Interviewer: The target is a DUF4783 domain-containing protein from Algoriphagus: MIYLILAAFISLGNPVDEVKVESIDPIVEALDRGSSSELAQYFDSSIQLNLNGKQGSYSSSQAEQVLKEFFRQNPPNSFAVVYSSQKNSRVNSYVGNYQSINRLFKVFLKVNEKDNSIRLYSLEFVAG

The starting nanobody is: QVQLVESGGGLVQAGGSLRLSCTASGYTGIFYTMAWYRQAPGKERELVAAIFSGGKAYYADSVKGRFTISRDNTKNTVSLQMDSLKPEDTAVYYCNAREGYDGDRPGPSFWGQGTQVTVSS

Modelled complex:
């Protein structure tokens, strides 16, 4: 009896709200495929890049071209997130392993959530 | 001990096809990557295609849709099927194989001596 009432209350706190928050899975998949064009769909209006010590602030289109060349030189076998950190109950920083043909990179990425979407504003590749 | 031997190079007319093959001896495991690089006179060596042990492949933009890389892990053989060849594909093609990572350190890589591909117009 009480369980049926609790089931009704549970539907009020439904998981749909969590599904509205966009996942970083498309960003992870773009990195795993080495696709600058797919990744660029998630750039903020400008993005900080650090590509193995080559740093800069770029427009979305400039960053897409710079990353296209980086992925040509460092084709990925795999990319996987190994750490994330949380601020105000939202994950906004990620660390991953990018295994390329010749070397491993640690990848640091930072995102903002805006209007139920995720925008990438910082991306760093550090050779390990 | 590890030796890579390429075969299948030669002279071909534009629009034709060639199949390169490379076999590794002296290694009993599965290489992390096997790849084809090429070097034209006066140019730097460039990656043409790579294939990881799990079968994922990468291609340079200039060869996508025309070249196909494949590997046979039981024979430690990598092949490059080259279709719709262009004069710009003329180069020495090198086989490369790399052992897997040991922690963060990339394993050693090995090179073949190369095979000439010449595409005439």
């Amino acid at each position: 009896m009480i369980y049926l009432i609790l089931a009704a209350f549970i539907s009020l706190g439904n998981p749909v709200d969590e599904v509205k928050v966009e996942s970083i899975d498309p960003i992870v998949e773009a990195l795993d495929r080495g696709s600058s064009s797919e990744l660029a769909q998630y750039f903020d209006s400008s993005i900080q890049l650090n590509l193995n010590g080559k740093q800069g602030s770029y427009s979305s289109s400039q960053a897409e071209q710079v990353l296209k060349e980086f992925f040509r030189q460092n084709p990925p076998n795999s990319f996987a997130v190994v750490y994330s950190s949380q601020k105000n109950s939202r994950v906004n920083s990620y660390v991953g392993n990018y295994q390329s043909i010749n070397r491993l990179f640690k990848v640091f990425l930072k995102v903002n959530e805006k209007d139920n979407s995720i925008r990438l504003y910082s991306l760093e590749f550090v050779a390990g | 001990q590890v030796q890579l031997v390429e075969s299948g190079g030669g002279l071909v007319q534009a629009g034709g096809s060639l199949r390169l093959s490379c076999t590794a001896s002296g290694y009993t495991g599965i290489f992390y990557t096997m790849a084809w690089y090429r070097q034209a006179p006066g140019k730097e060596r460039e990656l043409v295609a790579a294939i990881f042990s799990g079968g994922k492949a990468y291609y340079a933009d200039s060869v996508k849709g025309r070249f196909t890389i494949s590997r046979d892990n039981t024979k430690n053989t990598v092949s490059l099927q080259m279709d719709s060849l262009k004069p710009e594909d003329t180069a020495v093609y090198y086989c490369n194989a790399r052992e897997g990572y040991d922690g963060d350190r990339p394993g050693p890589s090995f090179w073949g001596q190369g095979t000439q591909v010449t595409v005439s117009s």

Designer: All structures and effects of sequence changes here are computed predictions, not measurements.

Interviewer: Numbering sequentially along each chain, the first binder mutant has phenylalanine in place of Tyr101 and glutamate in place of Arg105, both in CDR3. What happens?

Designer: Tyr101 hydrogen-bonds to the target backbone at Ser100, Arg103 and Leu104, while Arg105 makes no lasting contact. Predicted affinity is much higher, so this becomes the parent. Phe101 rests against target Gln99, Asn102, Arg103 and Leu104, and Glu105 stays free. Better ring packing may be responsible, but neither swap is isolated.

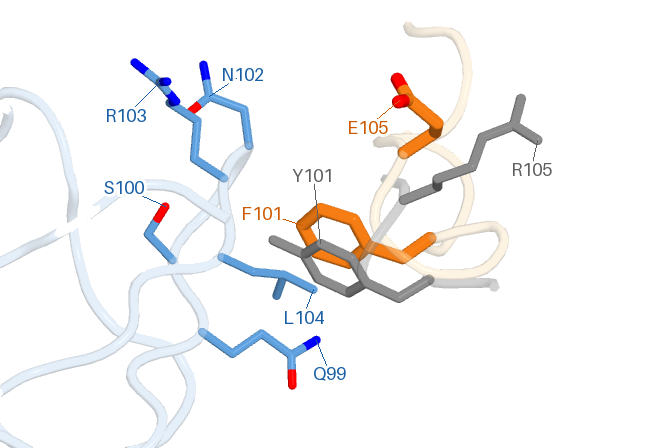
Phenylalanine replacing Tyr101 and glutamate replacing Arg105, with target Gln99 and Arg103; old side chains are gray, new ones orange, target residues blue. These views use one predicted model apiece and draw its polar contacts as dashes; the text goes by what most predictions agree on, which may be fewer bonds.

Interviewer: What about glutamate in place of Ser53 and phenylalanine in place of Tyr58, in CDR2?

Designer: Ser53 has no stable partner, and Tyr58 touches target Pro75. The pair is predicted to strengthen binding and is carried forward. Glu53 grazes target Asn77, while Phe58 reaches target Gly34, Phe71, Arg72, Pro75 and Pro76. Losing the hydroxyl probably suits this largely nonpolar patch.

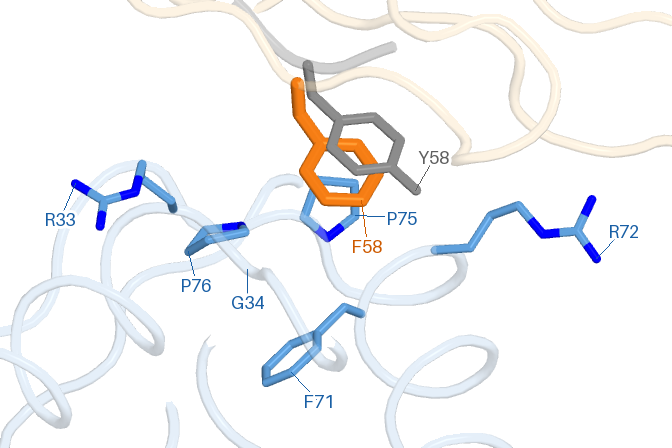
Phenylalanine replacing Tyr58, near target Phe71 and Pro75.

Interviewer: And asparagine in place of Glu53, with valine in place of Phe58?

Designer: Glu53 skims target Asn77, and Phe58 covers that patch. Predicted affinity is lower, so the parent stays. Asn53 remains peripheral, Val58 keeps only target Pro75, and binder Lys56 loses its salt bridge to target Asp32. Valine may be too short.

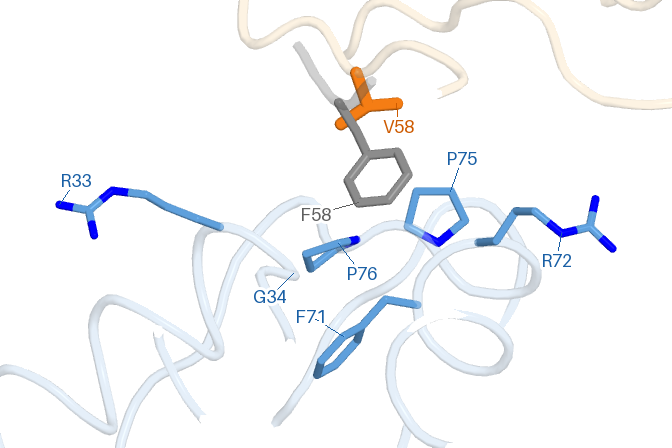
Valine replacing Phe58, near target Pro75 and Pro76.

Interviewer: What does alanine in place of Thr33 do?

Designer: Thr33, in CDR1, lies against target Ile101. The swap is predicted to stabilize the complex and joins the parent. Ala33 keeps that contact, and binder Tyr32 gains a hydrogen bond to target Asn77. A small nonpolar side chain may let the loop settle better against isoleucine.

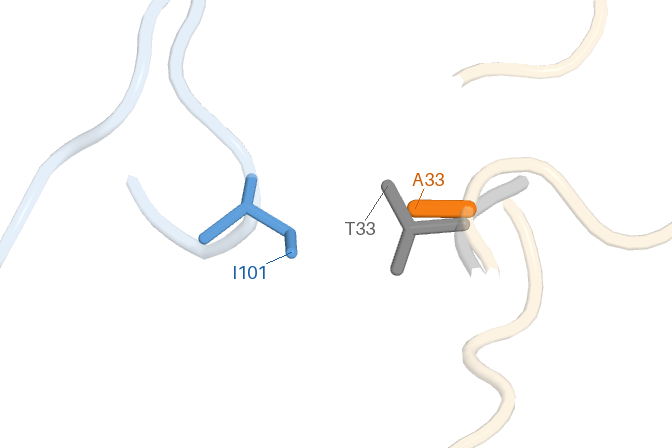
Alanine replacing Thr33, beside target Ile101.

Interviewer: How about isoleucine in place of Phe52 and threonine in place of Pro106?

Designer: Phe52, in CDR2, contacts target Pro76, Asn77 and Ile101; Pro106, in CDR3, meets target Asn102. This mutant is predicted to weaken binding greatly. It cannot be placed reliably on the target, so contacts cannot show which swap is responsible.

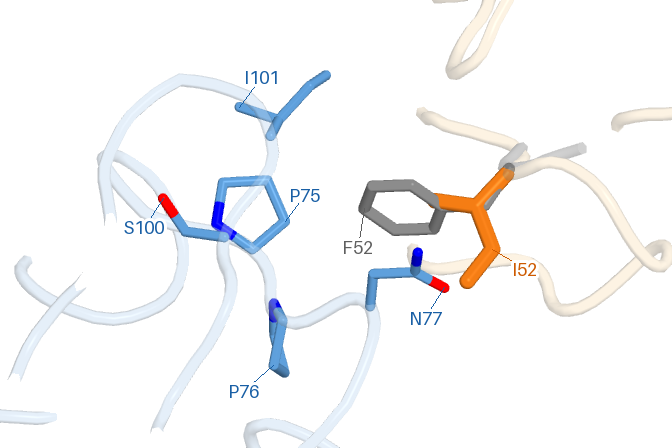
Isoleucine replacing Phe52, overlaid on the parent's pose near target Pro76 and Ile101.

Interviewer: And methionine in place of Phe58?

Designer: The ring spans the target patch around Phe71 and Pro75. The swap is predicted to destabilize the complex. Met58 touches only target Pro75 and Pro76, and binder Glu46 loses its salt bridge to target Arg72. Hydrophobicity alone seems insufficient without the ring's flat shape.

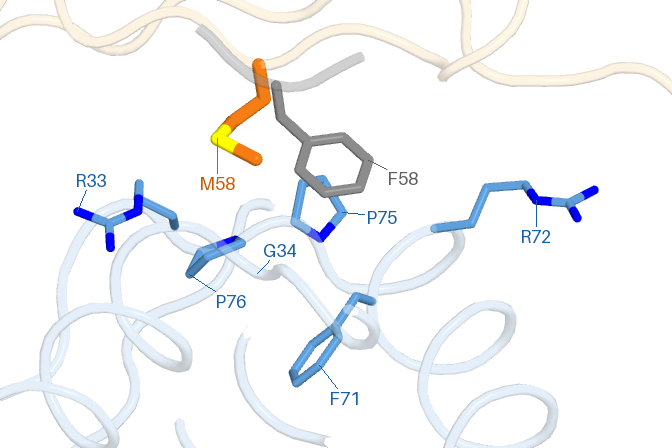
Methionine replacing Phe58, near target Arg72 and Pro75.

Interviewer: What follows from isoleucine in place of Ala50 and valine in place of Phe52?

Designer: Ala50, in CDR2, only brushes target Ile101, which Phe52 also contacts. Predicted affinity is far lower, and the binding arrangement is uncertain. Crowding at position 50 or loss of the ring could contribute.

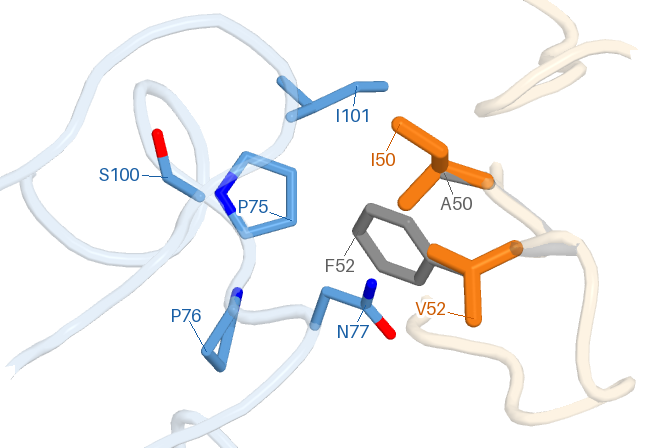
Isoleucine replacing Ala50 and valine replacing Phe52, overlaid on the parent's pose near target Ile101.

Interviewer: What about glutamine in place of Lys56 and leucine in place of Arg98?

Designer: Lys56, in CDR2, pairs with target Asp32's charge and hydrogen-bonds to the backbone there and at Asn77. Arg98, in CDR3, bonds to target Ile101's backbone. The swaps are predicted to destabilize the complex severely, leaving no trustworthy geometry. Losing either set of polar links might explain it.

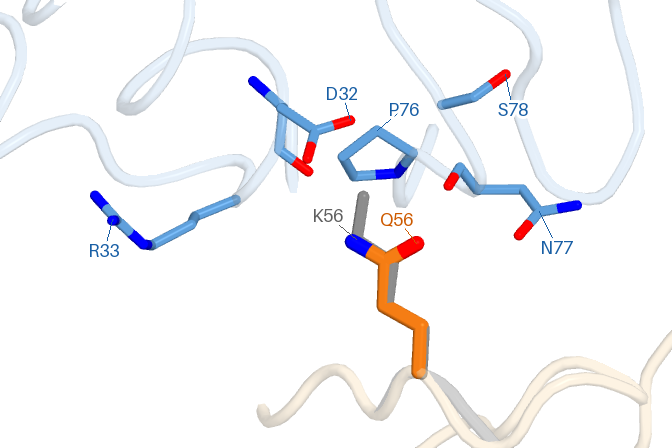
Glutamine replacing Lys56, overlaid on the parent's pose near target Asp32 and Asn77.

Interviewer: Suppose tyrosine goes in place of both Phe58 and Phe101?

Designer: Those rings cover the target's Pro75 patch and Arg103 region, respectively. Predicted affinity is lower. Tyr58 retains only target Arg72 and Pro75, while Tyr101 regains backbone hydrogen bonds but loses target Asn102. The added hydrogen bonds apparently do not repay the lost packing.

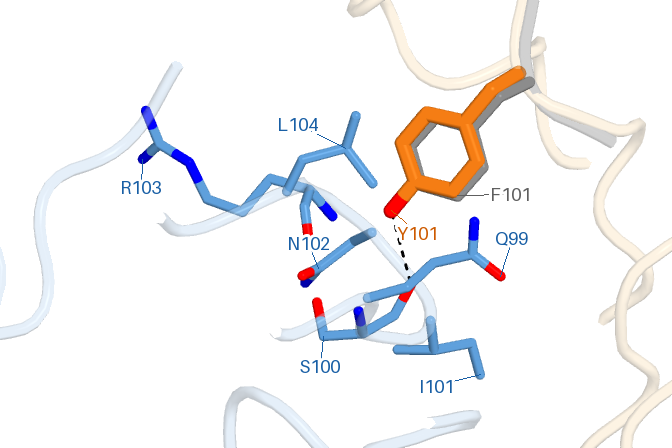
Tyrosine replacing Phe101, near target Ser100 and Arg103.

Interviewer: And glutamine in place of Tyr32, with tyrosine in place of Phe58?

Designer: Tyr32, in CDR1, hydrogen-bonds to target Asn77, Gln99 and Ser100 and leans on Ile101; Phe58 occupies its usual patch. The combination is predicted to weaken binding sharply. Gln32 keeps only the bond to target Gln99, and Tyr58 loses target Gly34 and Pro76. Glutamine probably cannot reproduce tyrosine's mix of packing and hydrogen bonding.

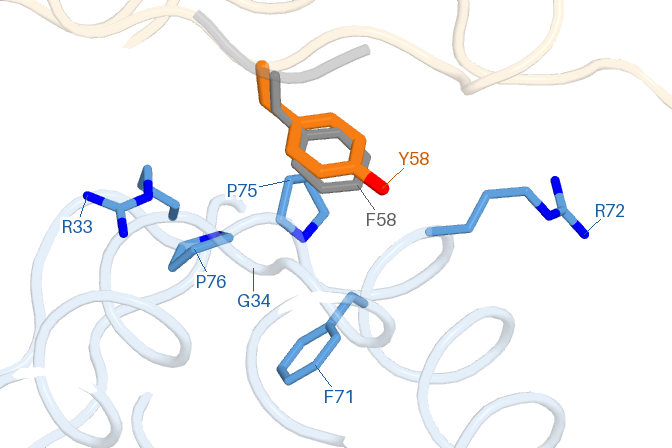
Tyrosine replacing Phe58, near target Phe71 and Arg72.

Interviewer: How does asparagine in place of Lys56 fare with valine in place of Phe58?

Designer: Lys56 holds target Asp32 and Asn77, and Phe58 meets the target's two prolines. Predicted affinity is much lower, with no dependable placement. Asparagine lacks lysine's reach and charge, which may compound the missing ring.

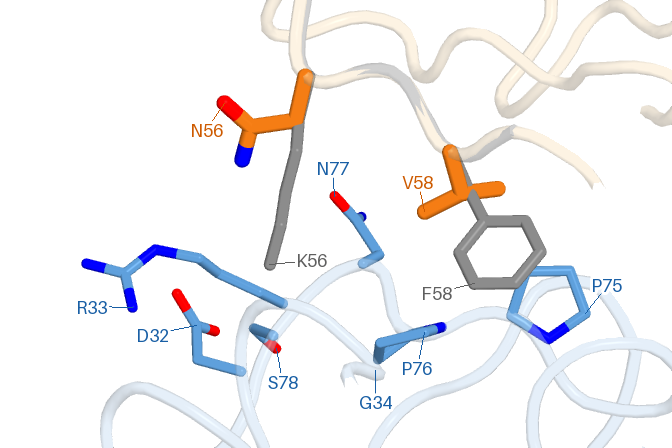
Asparagine replacing Lys56 and valine replacing Phe58, overlaid on the parent's pose near target Asp32 and Pro75.

Interviewer: What about tyrosine in place of Phe58 alone?

Designer: Phe58's partners include target Phe71. The swap is predicted to weaken binding. Tyr58 loses that contact but keeps the others, suggesting the hydroxyl fits poorly. The drop is smaller than when Gln32 accompanies it, implying that binder Tyr32 matters too.

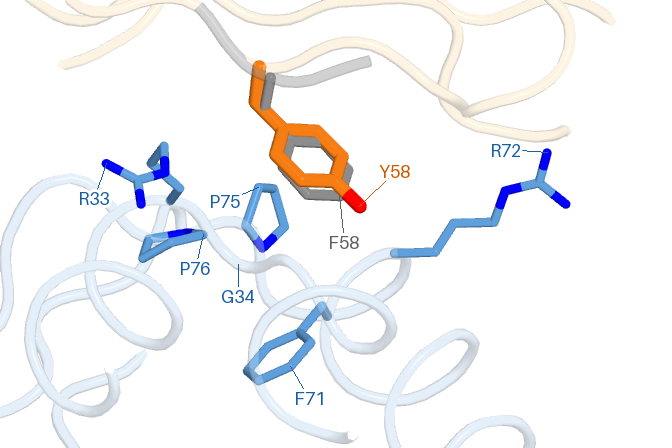
Tyrosine replacing Phe58, near target Gly34 and Phe71.

Interviewer: And asparagine in place of Phe52, with arginine in place of Phe58?

Designer: Both rings touch target Pro76 and its neighbours. This mutant is predicted to destabilize the complex greatly, and its contacts are unresolved. Polar side chains probably match these nonpolar surfaces poorly.

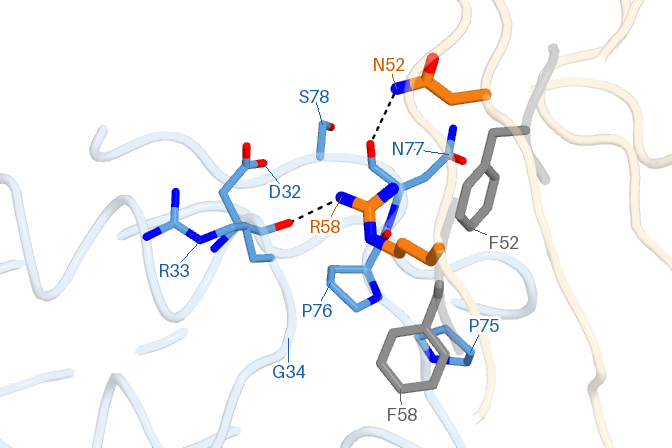
Asparagine replacing Phe52 and arginine replacing Phe58, near target Pro75 and Pro76.

Interviewer: What happens with proline in place of Ala33 and serine in place of Gly103?

Designer: Ala33 meets target Ile101, and Gly103, in CDR3, grazes target Leu104. Predicted affinity is far lower. Both contacts persist, so they do not explain it. Elsewhere, binder Tyr32 loses its hydrogen bond to target Asn77 and CDR3 loses some packing, perhaps through altered loop shapes.

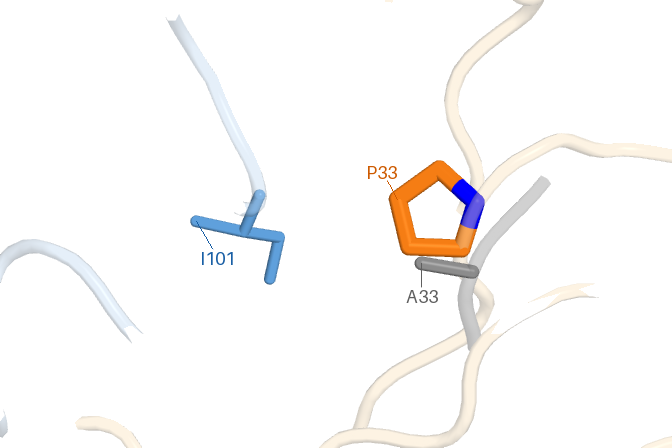
Proline replacing Ala33, beside target Ile101.

Interviewer: And glutamate in place of Phe52, with threonine in place of Pro106?

Designer: Phe52 sits against target Pro76, Asn77 and Ile101, and Pro106 against target Asn102. The pair is predicted to weaken binding drastically, without a credible bound arrangement. Lost aromatic packing is a plausible cause, though CDR3 may also miss proline's rigidity.

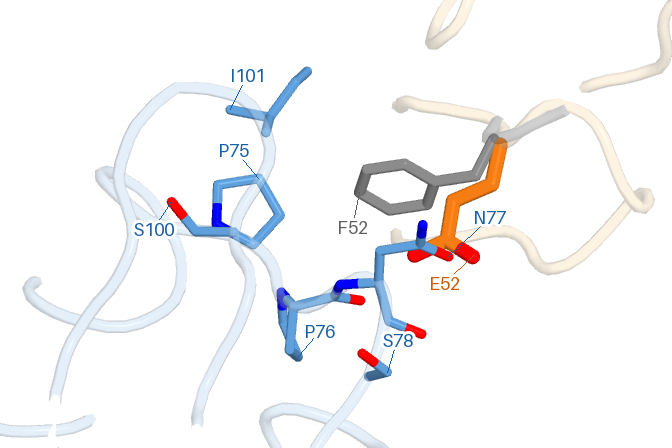
Glutamate replacing Phe52, overlaid on the parent's pose near target Asn77 and Ile101.

Interviewer: Which design comes out best?

Designer: The parent carrying Ala33, Glu53, Phe58, Phe101 and Glu105, whose predicted affinity is far higher than the starting nanobody's: QVQLVESGGGLVQAGGSLRLSCTASGYTGIFYAMAWYRQAPGKERELVAAIFEGGKAFYADSVKGRFTISRDNTKNTVSLQMDSLKPEDTAVYYCNAREGFDGDEPGPSFWGQGTQVTVSS

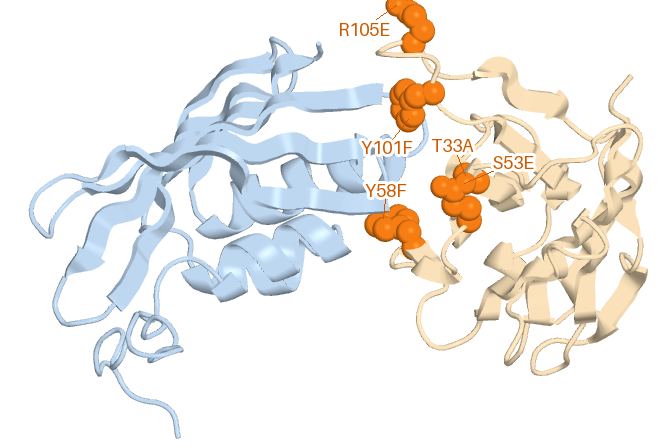
The final complex, with the target pale blue, the binder pale orange and changed side chains as orange spheres.

Interviewer: What does this target want from a binder?

Designer: The predictions favor aromatic packing supported by polar anchors. The clearest preferences are binder Phe58 on the target's Phe71, Pro75 and Pro76 patch, and a small Ala33 against target Ile101.

Paired swaps give less certain support for binder Tyr32 and Phe52 around target Asn77 and Ile101, Phe101 beside target Arg103, a positive Lys56 at target Asp32, and Arg98 at target Ile101's backbone.

The predictions argue against tyrosine or nonaromatic residues at binder position 58 and, more tentatively, against removing the ring at 32 or 52, neutralizing Lys56, or putting proline at 33.